# Mutations in a nanobody designed against the bacteriophage lambda side tail fibre

The target is side tail fibre-repeat-2 of bacteriophage lambda Stf: MATTVYKVLAQTGSSGSTGNGSATLTAVTNTNLYTVPSATSAILSTIIICNQASAAATYRIAIRPAGAAVATQHWIVYGATVAASDSTALTLGITLATTDVVTVYASAATMSFSLYGTELS

The starting nanobody, numbered sequentially rather than by an antibody scheme, is: EVQLVESGGGVVQPGGSLRLSCAASGSLADMDALYWYRQAAGIERELIATINDEGETYYVDSVKGRFTISRDNSENTMYLQMNSLRAEDTGLYYCAAYRLVGRDNLKYWGQGTLVTVSS

In silico complex, binder last:
């Protein structure tokens, strides 16, 4: 019998993180945001990127099947800008298998990432 | 397994300069990012500077323009050049290294070196 859970899958910022496999965000550092739990599939519906600084900053997002080492084909965003004190949302339908990893990068420690979606197990 | 050892801390007058070194037992070239943190008495440890494997850097506003992070992979050492030091820069300074291996976020810490800025 399949189980479906709609929730905040992960969040990360400079003061902490939540979500399976997530790490606290450090600027200019590839940081794991979310790892799909074992025996689970996930649908990523929305990623929100917020820039809390008074200067513009950039971000990157990679989808890494089974946590494969970061490679050029994994990047779905590479250097997009969020204006000062602003946010952007990516409305997605990305489907992931068990152990797949969402990895993020921010040019400034003032950025945060929030990931929303559904887990099916 | 990577061990990190800081050196170069000491007592300096306001407006002075210090250069901190962080020597590694393992390869720094294999790290995705290198960091300097500082911790003043009674305050949580704070990140102050980052350099990644592509040479991109980040500084918190309180040190930007005064501190410079750098690395020398051939000497397996990273540095923090601290100029125009102020009393509020006093604290323990830690180096750290980060490596992303698959799903694992591996972080290695040094023991800290004390910097005192006093007249």
């Amino acid at each position: 019998m399949a189980t479906t859970v709609y929730k905040v899958l992960a969040q990360t910022g400079s003061s902490g993180s939540t979500g399976n496999g997530s790490a606290t965000l450090t600027a200019v550092t590839n940081t794991n945001l979310y790892t799909v739990p074992s025996a689970t599939s996930a649908i990523l519906s929305t990623i929100i990127i917020c820039n809390q600084a008074s200067a513009a900053a950039t971000y990157r997002i990679a989808i890494r099947p089974a946590g494969a080492a970061v490679a050029t084909q994994h990047w779905i965003v590479y250097g997009a800008t969020v204006a000062a004190s602003d946010s952007t949302a990516l409305t997605l339908g990305i489907t992931l298998a068990t152990t797949d990893v969402v990895t993020v990068y921010a040019s400034a420690a003032t950025m945060s990432f929030s990931l929303y979606g559904t887990e099916l197990s | 397994e990577v061990q990190l050892v800081e050196s170069g801390g000491g007592v300096v007058q306001p407006g002075g300069s210090l250069r901190l070194s962080c020597a590694a037992s393992g390869s720094l070239a294999d790290m995705d990012a290198l960091y300097w943190y500082r911790q003043a008495a009674g305050i949580e440890r704070e990140l102050i500077a980052t350099i990644n494997d592509e040479g991109e850097t980040y500084y918190v506003d309180s040190v930007k323009g005064r501190f410079t992070i750098s690395r020398d992979n051939s000497e397996n050492t990273m540095y923090l050049q601290m100029n125009s030091l102020r009393a509020e820069d006093t604290g323990l300074y830690y180096c750290a290294a980060y490596r992303l291996v698959g799903r694992d976020n591996l972080k290695y810490w040094g023991q800290g070196t004390l910097v005192t800025v006093s007249s």

None of these binders has been made or assayed, and all structures and outcomes are computed predictions.

## Tyr98Asn

Tyr98Asn, in CDR3, is predicted to be tolerated without benefit, so the starting design remains the parent, the best design so far on which each mutant is built. Tyr98 rests against target Thr29 and hydrogen-bonds to the backbone of target Asn30. The smaller asparagine keeps only the Thr29 contact, and binder Leu100 loses its contact with Asn30. Binder Asn105 picks up a bond to the Asn30 backbone, which may compensate.

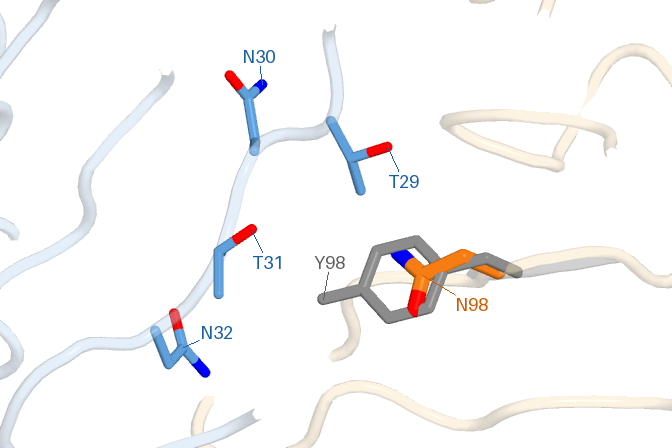
Tyr98Asn near target Thr29 to Asn32, with the old side chain gray, the new one orange and target residues blue. Only one of the repeated predictions is pictured each time, with dashes for its possible hydrogen bonds; only those that persist from model to model count as bonds in the text.

## Gly102Leu

Gly102Leu is computed to be unfavorable, and glycine is retained. The backbone at this CDR3 position hydrogen-bonds to target Arg64 with either residue, and leucine adds no contact. The contacts do not explain the penalty, though the loop may need the conformational freedom of glycine.

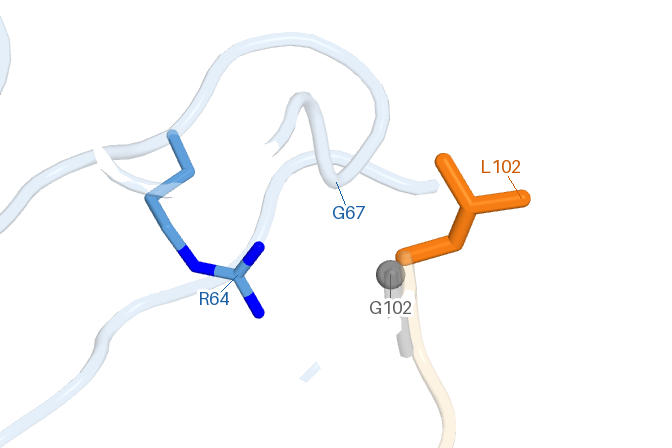
Gly102Leu with target Arg64 and Gly67.

## Glu56Asp/Tyr98Leu

The predicted effect of Glu56Asp/Tyr98Leu is strongly negative, and neither mutation is kept. In the parent, CDR2 residue Glu56 lies against target Val28, forms a salt bridge with target Arg60 and hydrogen-bonds to target Tyr105. Aspartate offers the same charge with less reach, while leucine removes the ring and hydroxyl of binder Tyr98. The mutant cannot be placed reliably on the target, and this result alone does not separate the two changes.

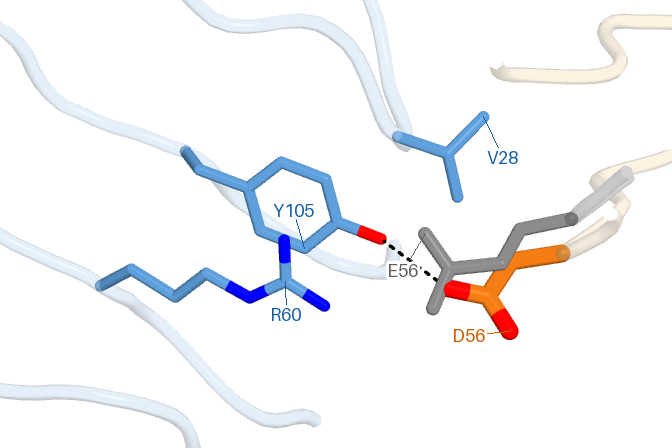
Glu56Asp with target Val28, Arg60 and Tyr105.

## Tyr98Leu

On its own, Tyr98Leu is predicted to be severely damaging and is discarded. Again no reliable binding geometry emerges, so this mutation is enough to account for the preceding result, and the effect of Glu56Asp remains unknown. Since asparagine is tolerated here, losing the ring is unlikely to be the cause. A branched hydrocarbon may be poorly suited to the polar surface of target Thr29 and Asn30.

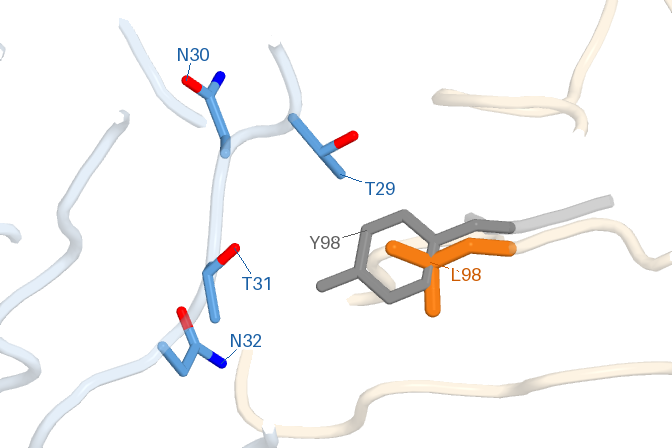
Tyr98Leu beside target Thr29, Asn30, Thr31 and Asn32.

## Asn52Met/Leu100Ser

Asn52Met/Leu100Ser is computed to be highly unfavorable, leaving the parent unchanged. Binder Asn52, in CDR2, hydrogen-bonds to the backbone of target Val28, and binder Leu100, in CDR3, leans on target Asn30. Methionine lacks the hydrogen-bonding amide, and serine offers little nonpolar surface. Either loss could matter, but the modelled complex is too uncertain to show the new contacts.

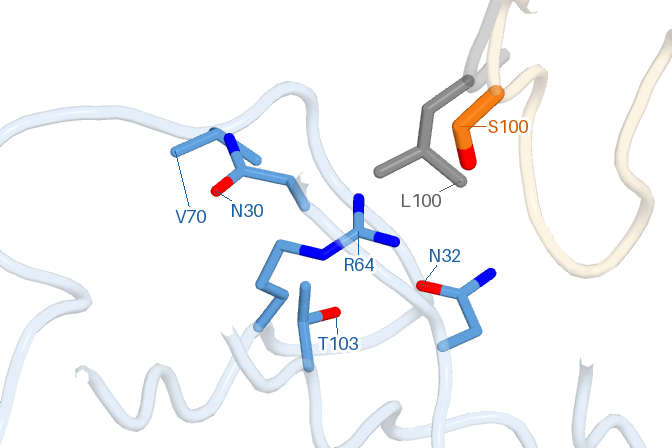
Leu100Ser, overlaid on the parent's pose, with target Asn30, Asn32, Arg64, Val70 and Thr103.

## Asp30Ser/Thr50Ser

Asp30Ser/Thr50Ser is predicted to be advantageous, and this mutant becomes the parent. Binder position 30, in CDR1, makes no persistent target contact before or after. In CDR2, Thr50 presses against target Val28, whereas serine, lacking the methyl group, only grazes target Thr26, Ala27 and Val28.

The surrounding contacts shift. Binder Tyr35 gains packing against target Thr29 and framework Leu47 meets target Thr26, while binder Glu56 and Tyr58 lose their packing against Val28. A smaller residue at position 50 may let the surfaces settle differently, but neither mutation is examined alone, so the gain belongs to the pair.

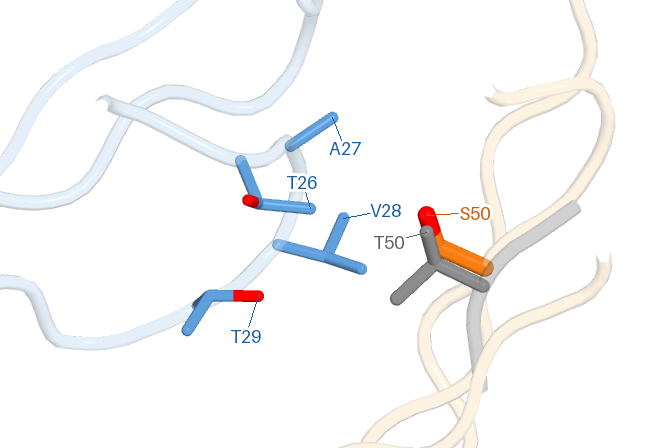
Thr50Ser facing target Thr26, Ala27, Val28 and Thr29.

## Tyr98Arg

For Tyr98Arg the predicted effect is strongly negative, and tyrosine stays. The parent's tyrosine engages target Thr29 and the Asn30 backbone, whereas the mutant yields no trustworthy bound arrangement. Together with the asparagine and leucine results, this suggests that polarity is not sufficient, and that the site may not accommodate a long, positively charged side chain.

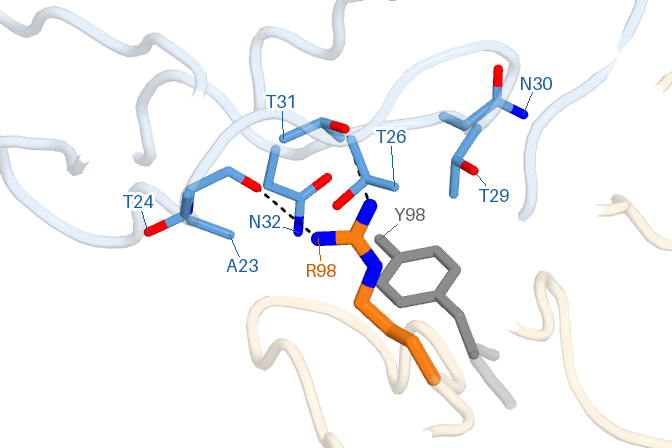
Tyr98Arg with target Ala23, Thr26 and Thr29 to Asn32.

## Glu56Ile

Glu56Ile is computed to be roughly neutral and is not carried forward. Isoleucine gives up the salt bridge to target Arg60 and the hydrogen bond to target Tyr105, and sits against target Val28 instead. Binder Asn105 also loses its hold on target Asn32. Nonpolar contact with valine may offset these losses, so the salt bridge appears replaceable.

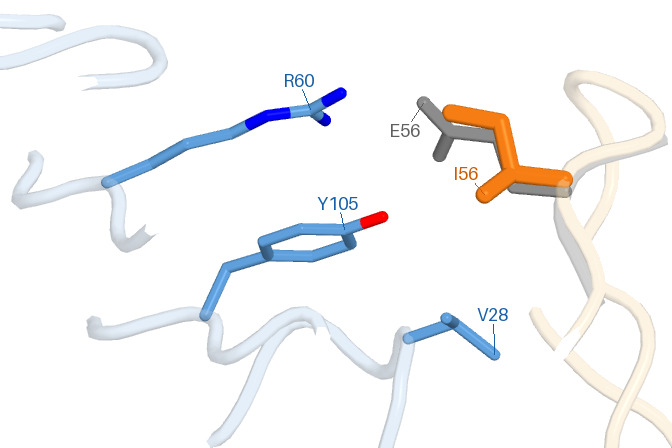
Glu56Ile with target Val28, Arg60 and Tyr105.

## Tyr98Ser

Tyr98Ser is predicted to be tolerated, with no advantage to displace the parent. Serine only brushes target Thr29 and lacks the tyrosine's bond to the target Asn30 backbone. As with asparagine, binder Asn105 takes over that backbone while binder Leu100 loses its Asn30 contact. Binder Glu54 also gains a hydrogen bond to target Tyr78. The residues accepted at position 98 are all uncharged and capable of hydrogen bonding, which may matter more than size.

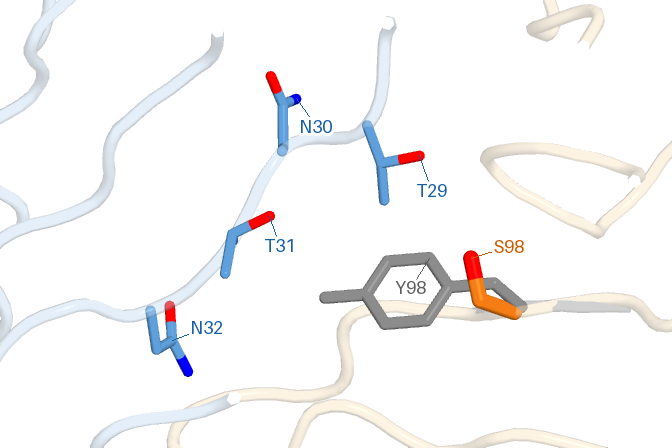
Tyr98Ser beside target Thr29 to Asn32.

## Ile51Gln

The predicted effect of Ile51Gln is negligible, and the parent keeps isoleucine. Both residues make only marginal contact with target Val28, and no other contact changes. This CDR2 side chain probably contributes little to the interface.

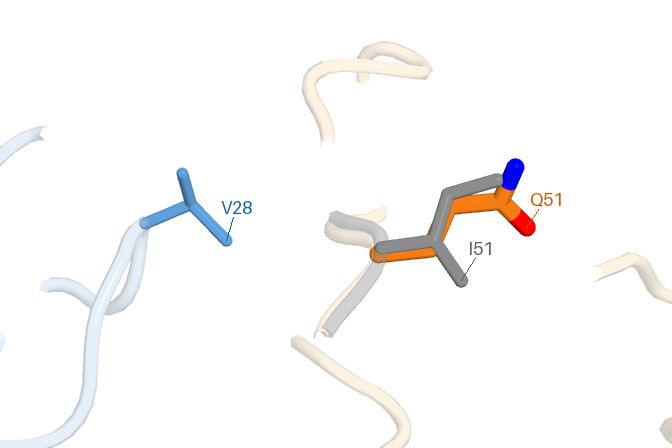
Ile51Gln with target Val28.

## Thr57Tyr/Leu100Lys

Thr57Tyr/Leu100Lys is computed to be very unfavorable, and the pair is rejected. Binder position 57 skims target Val28 with either residue. Lys100 preserves the leucine's packing against target Asn30 and adds hydrogen bonds to that residue's backbone and to target Asn32, but it brings a positive charge close to target Arg64. Repulsion may outweigh the new bonds.

Elsewhere, binder Glu56 regains contact with Val28. However, binder Ala33 leaves target Thr29, binder Glu54 loses its salt bridge to target Arg60, and binder Asn105 loses its bond to the Asn32 backbone.

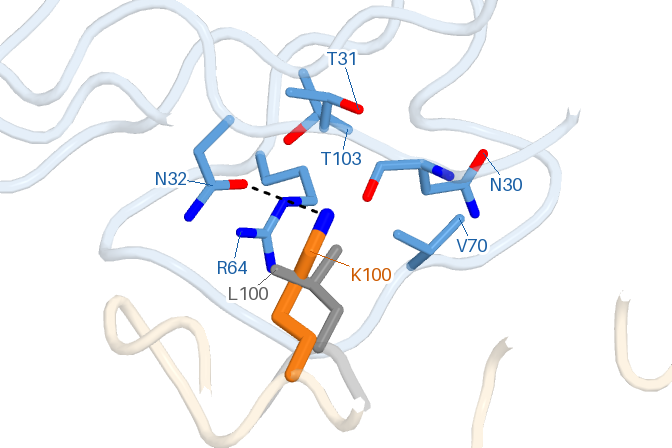
Leu100Lys among target Asn30, Asn32, Arg64, Val70 and Thr103.

## Ala33Arg/Tyr58Trp

Ala33Arg/Tyr58Trp is predicted to be highly damaging, and both mutations are dropped. In the parent, CDR1 residue Ala33 touches target Thr29, and CDR2 residue Tyr58 lies across target Ala27, Ala108 and Ala109. Both replacements are larger and could crowd these contacts, but the mutant has no dependable placement, and neither change can be singled out.

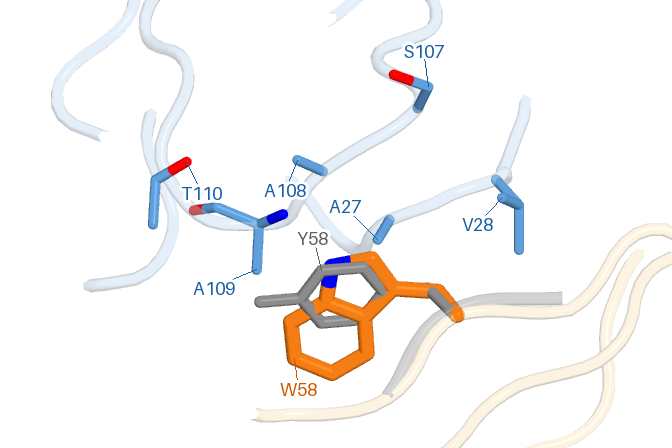
Tyr58Trp, overlaid on the parent's pose, with target Ala27, Val28 and Ser107 to Thr110.

## Thr57Tyr

Alone, Thr57Tyr is computed to be favorable, and it joins Ser30 and Ser50 in the parent. Like threonine, this CDR2 tyrosine scarcely reaches target Val28. Binder Ala33 loses contact with target Thr29, and binder Glu54 loses its salt bridge to target Arg60, so the contacts do not explain the gain. The result does implicate lysine in the Thr57Tyr/Leu100Lys penalty, and it suggests that the losses shared by both mutants are affordable.

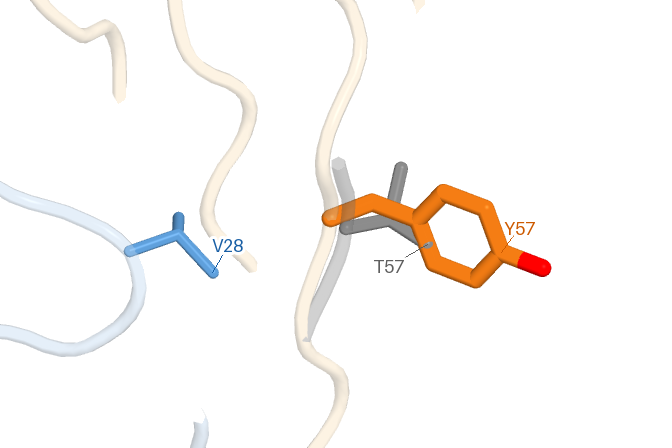
Thr57Tyr with target Val28.

## Asn105Arg

Asn105Arg is predicted to be tolerated but no better than the parent, and it is not adopted. Asn105, in CDR3, fits against target Ala23 and Asn32 and hydrogen-bonds to the Asn32 backbone. Arginine retains only a glancing contact with Ala23, and binder Leu100 comes away from target Asn30. Why these losses cost so little is not evident from the contacts.

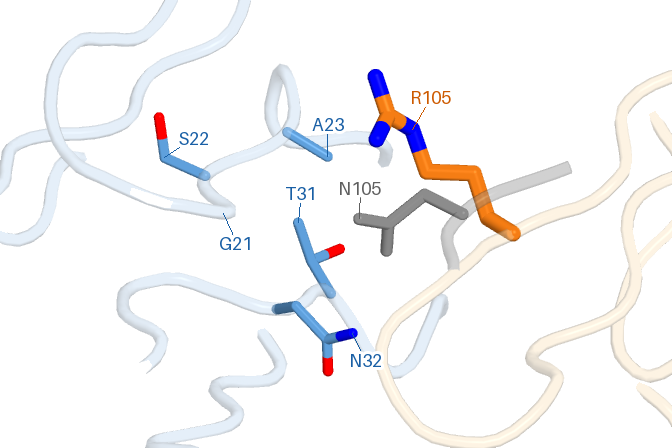
Asn105Arg near target Gly21 to Ala23, Thr31 and Asn32.

## Asn105Leu

Asn105Leu has a large negative predicted effect and is set aside. Like arginine, leucine gives up target Asn32 and only skims target Ala23, and binder Leu100 again loses target Asn30. Binder Ser50 also loses a hydrogen bond that it makes in the current parent to the target Ala27 backbone, although binder Glu54 recovers its salt bridge to target Arg60. The contrast with arginine suggests that position 105 needs a polar side chain, and the lost Ser50 bond may contribute.

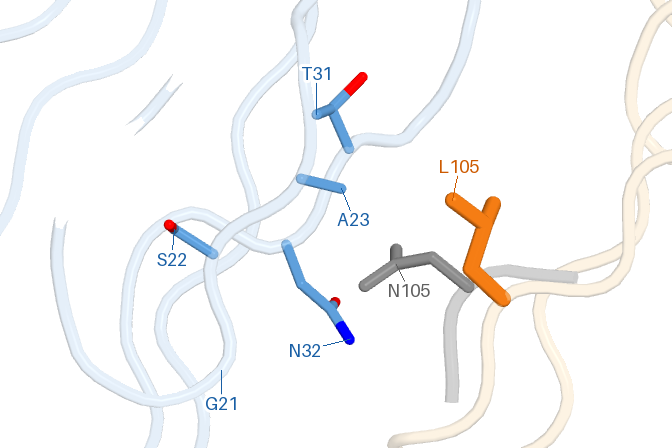
Asn105Leu near target Gly21 to Ala23, Thr31 and Asn32.

## Leu100Ile

Leu100Ile is computed to be strongly unfavorable, so leucine remains. Isoleucine extends the packing from target Asn30 to Thr31 and Asn32, and binder Ala33 and Glu54 regain their contacts with target Thr29 and Arg60, respectively. Binder Ser50, however, again loses its bond to target Ala27. Branching next to the backbone may alter CDR3 and the seating of the nanobody, at a cost that the added contacts do not repay.

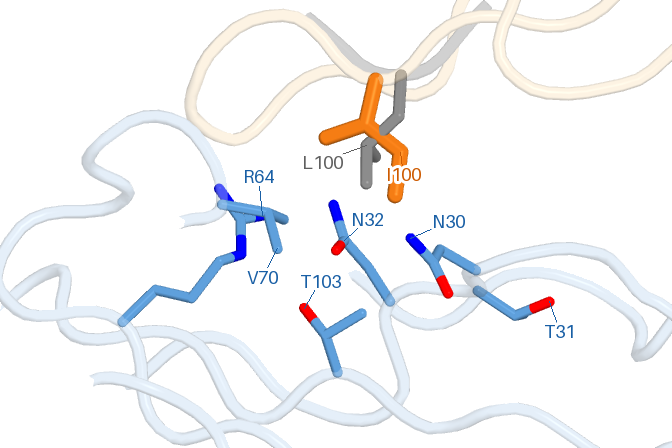
Leu100Ile among target Asn30 to Asn32, Arg64, Val70 and Thr103.

## Asn105Gln

The predicted effect of Asn105Gln is positive, and the mutation is kept. Glutamine preserves the packing against target Asn32 and the bond to its backbone, and it trades contact with target Ala23 for a hydrogen bond to the backbone of target Gly21. The extra methylene probably lets the same amide group span the two target segments.

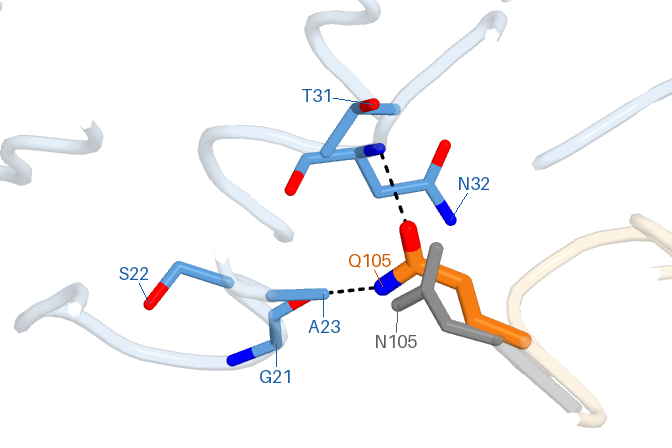
Asn105Gln near target Gly21 to Ala23, Thr31 and Asn32.

## Asp30Ser/Thr50Ser/Thr57Tyr/Asn105Gln

The best design overall is Asp30Ser/Thr50Ser/Thr57Tyr/Asn105Gln. It is computed to be far more favorable than the starting nanobody, and its interface is modelled with confidence.

Its sequence is: EVQLVESGGGVVQPGGSLRLSCAASGSLASMDALYWYRQAAGIERELIASINDEGEYYYVDSVKGRFTISRDNSENTMYLQMNSLRAEDTGLYYCAAYRLVGRDQLKYWGQGTLVTVSS

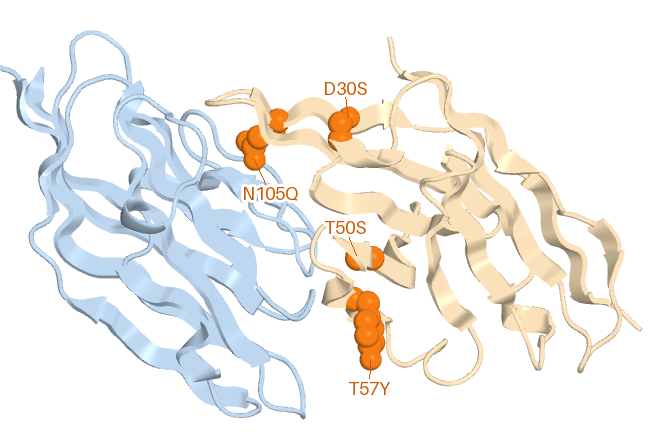
The final complex, with the target pale blue, the binder pale orange and side chains that differ from the start as orange spheres.

The predictions favor a binder that follows target Thr26 to Asn32 and hydrogen-bonds to the backbone of that stretch, largely through uncharged polar residues. Binder Ser50, Asn52 and Tyr98 bond to the backbone of target Ala27, Val28 and Asn30, respectively, and binder Gln105 bridges target Gly21 and Asn32. Binder Tyr35, Leu47 and Leu100 supply packing along the same stretch, while binder Tyr58 covers the target's alanine patch and binder Glu56 engages target Val28, Arg60 and Tyr105. In CDR3, the Gly102 backbone bonds to target Arg64, and binder Arg103 lies against target Thr35, Thr99 and Val101. Binder Tyr35, Leu47 and Arg103 are never varied, so their importance is inferred from contacts alone.

Among the binder positions varied, the predictions favor an uncharged hydrogen-bonding residue at 98, leucine at 100, glycine at 102 and a polar residue at 105, preferably glutamine. They also favor tyrosine at 57 and the serine pair at 30 and 50, while positions 51 and 56 allow some latitude. They argue against leucine or arginine at 98, isoleucine at 100 or a lysine there near target Arg64, and leucine at 102 or 105, as well as the pairs Ala33Arg/Tyr58Trp and Asn52Met/Leu100Ser. Suitable shape and polarity appear to matter more to predicted binding than added contacts or salt bridges.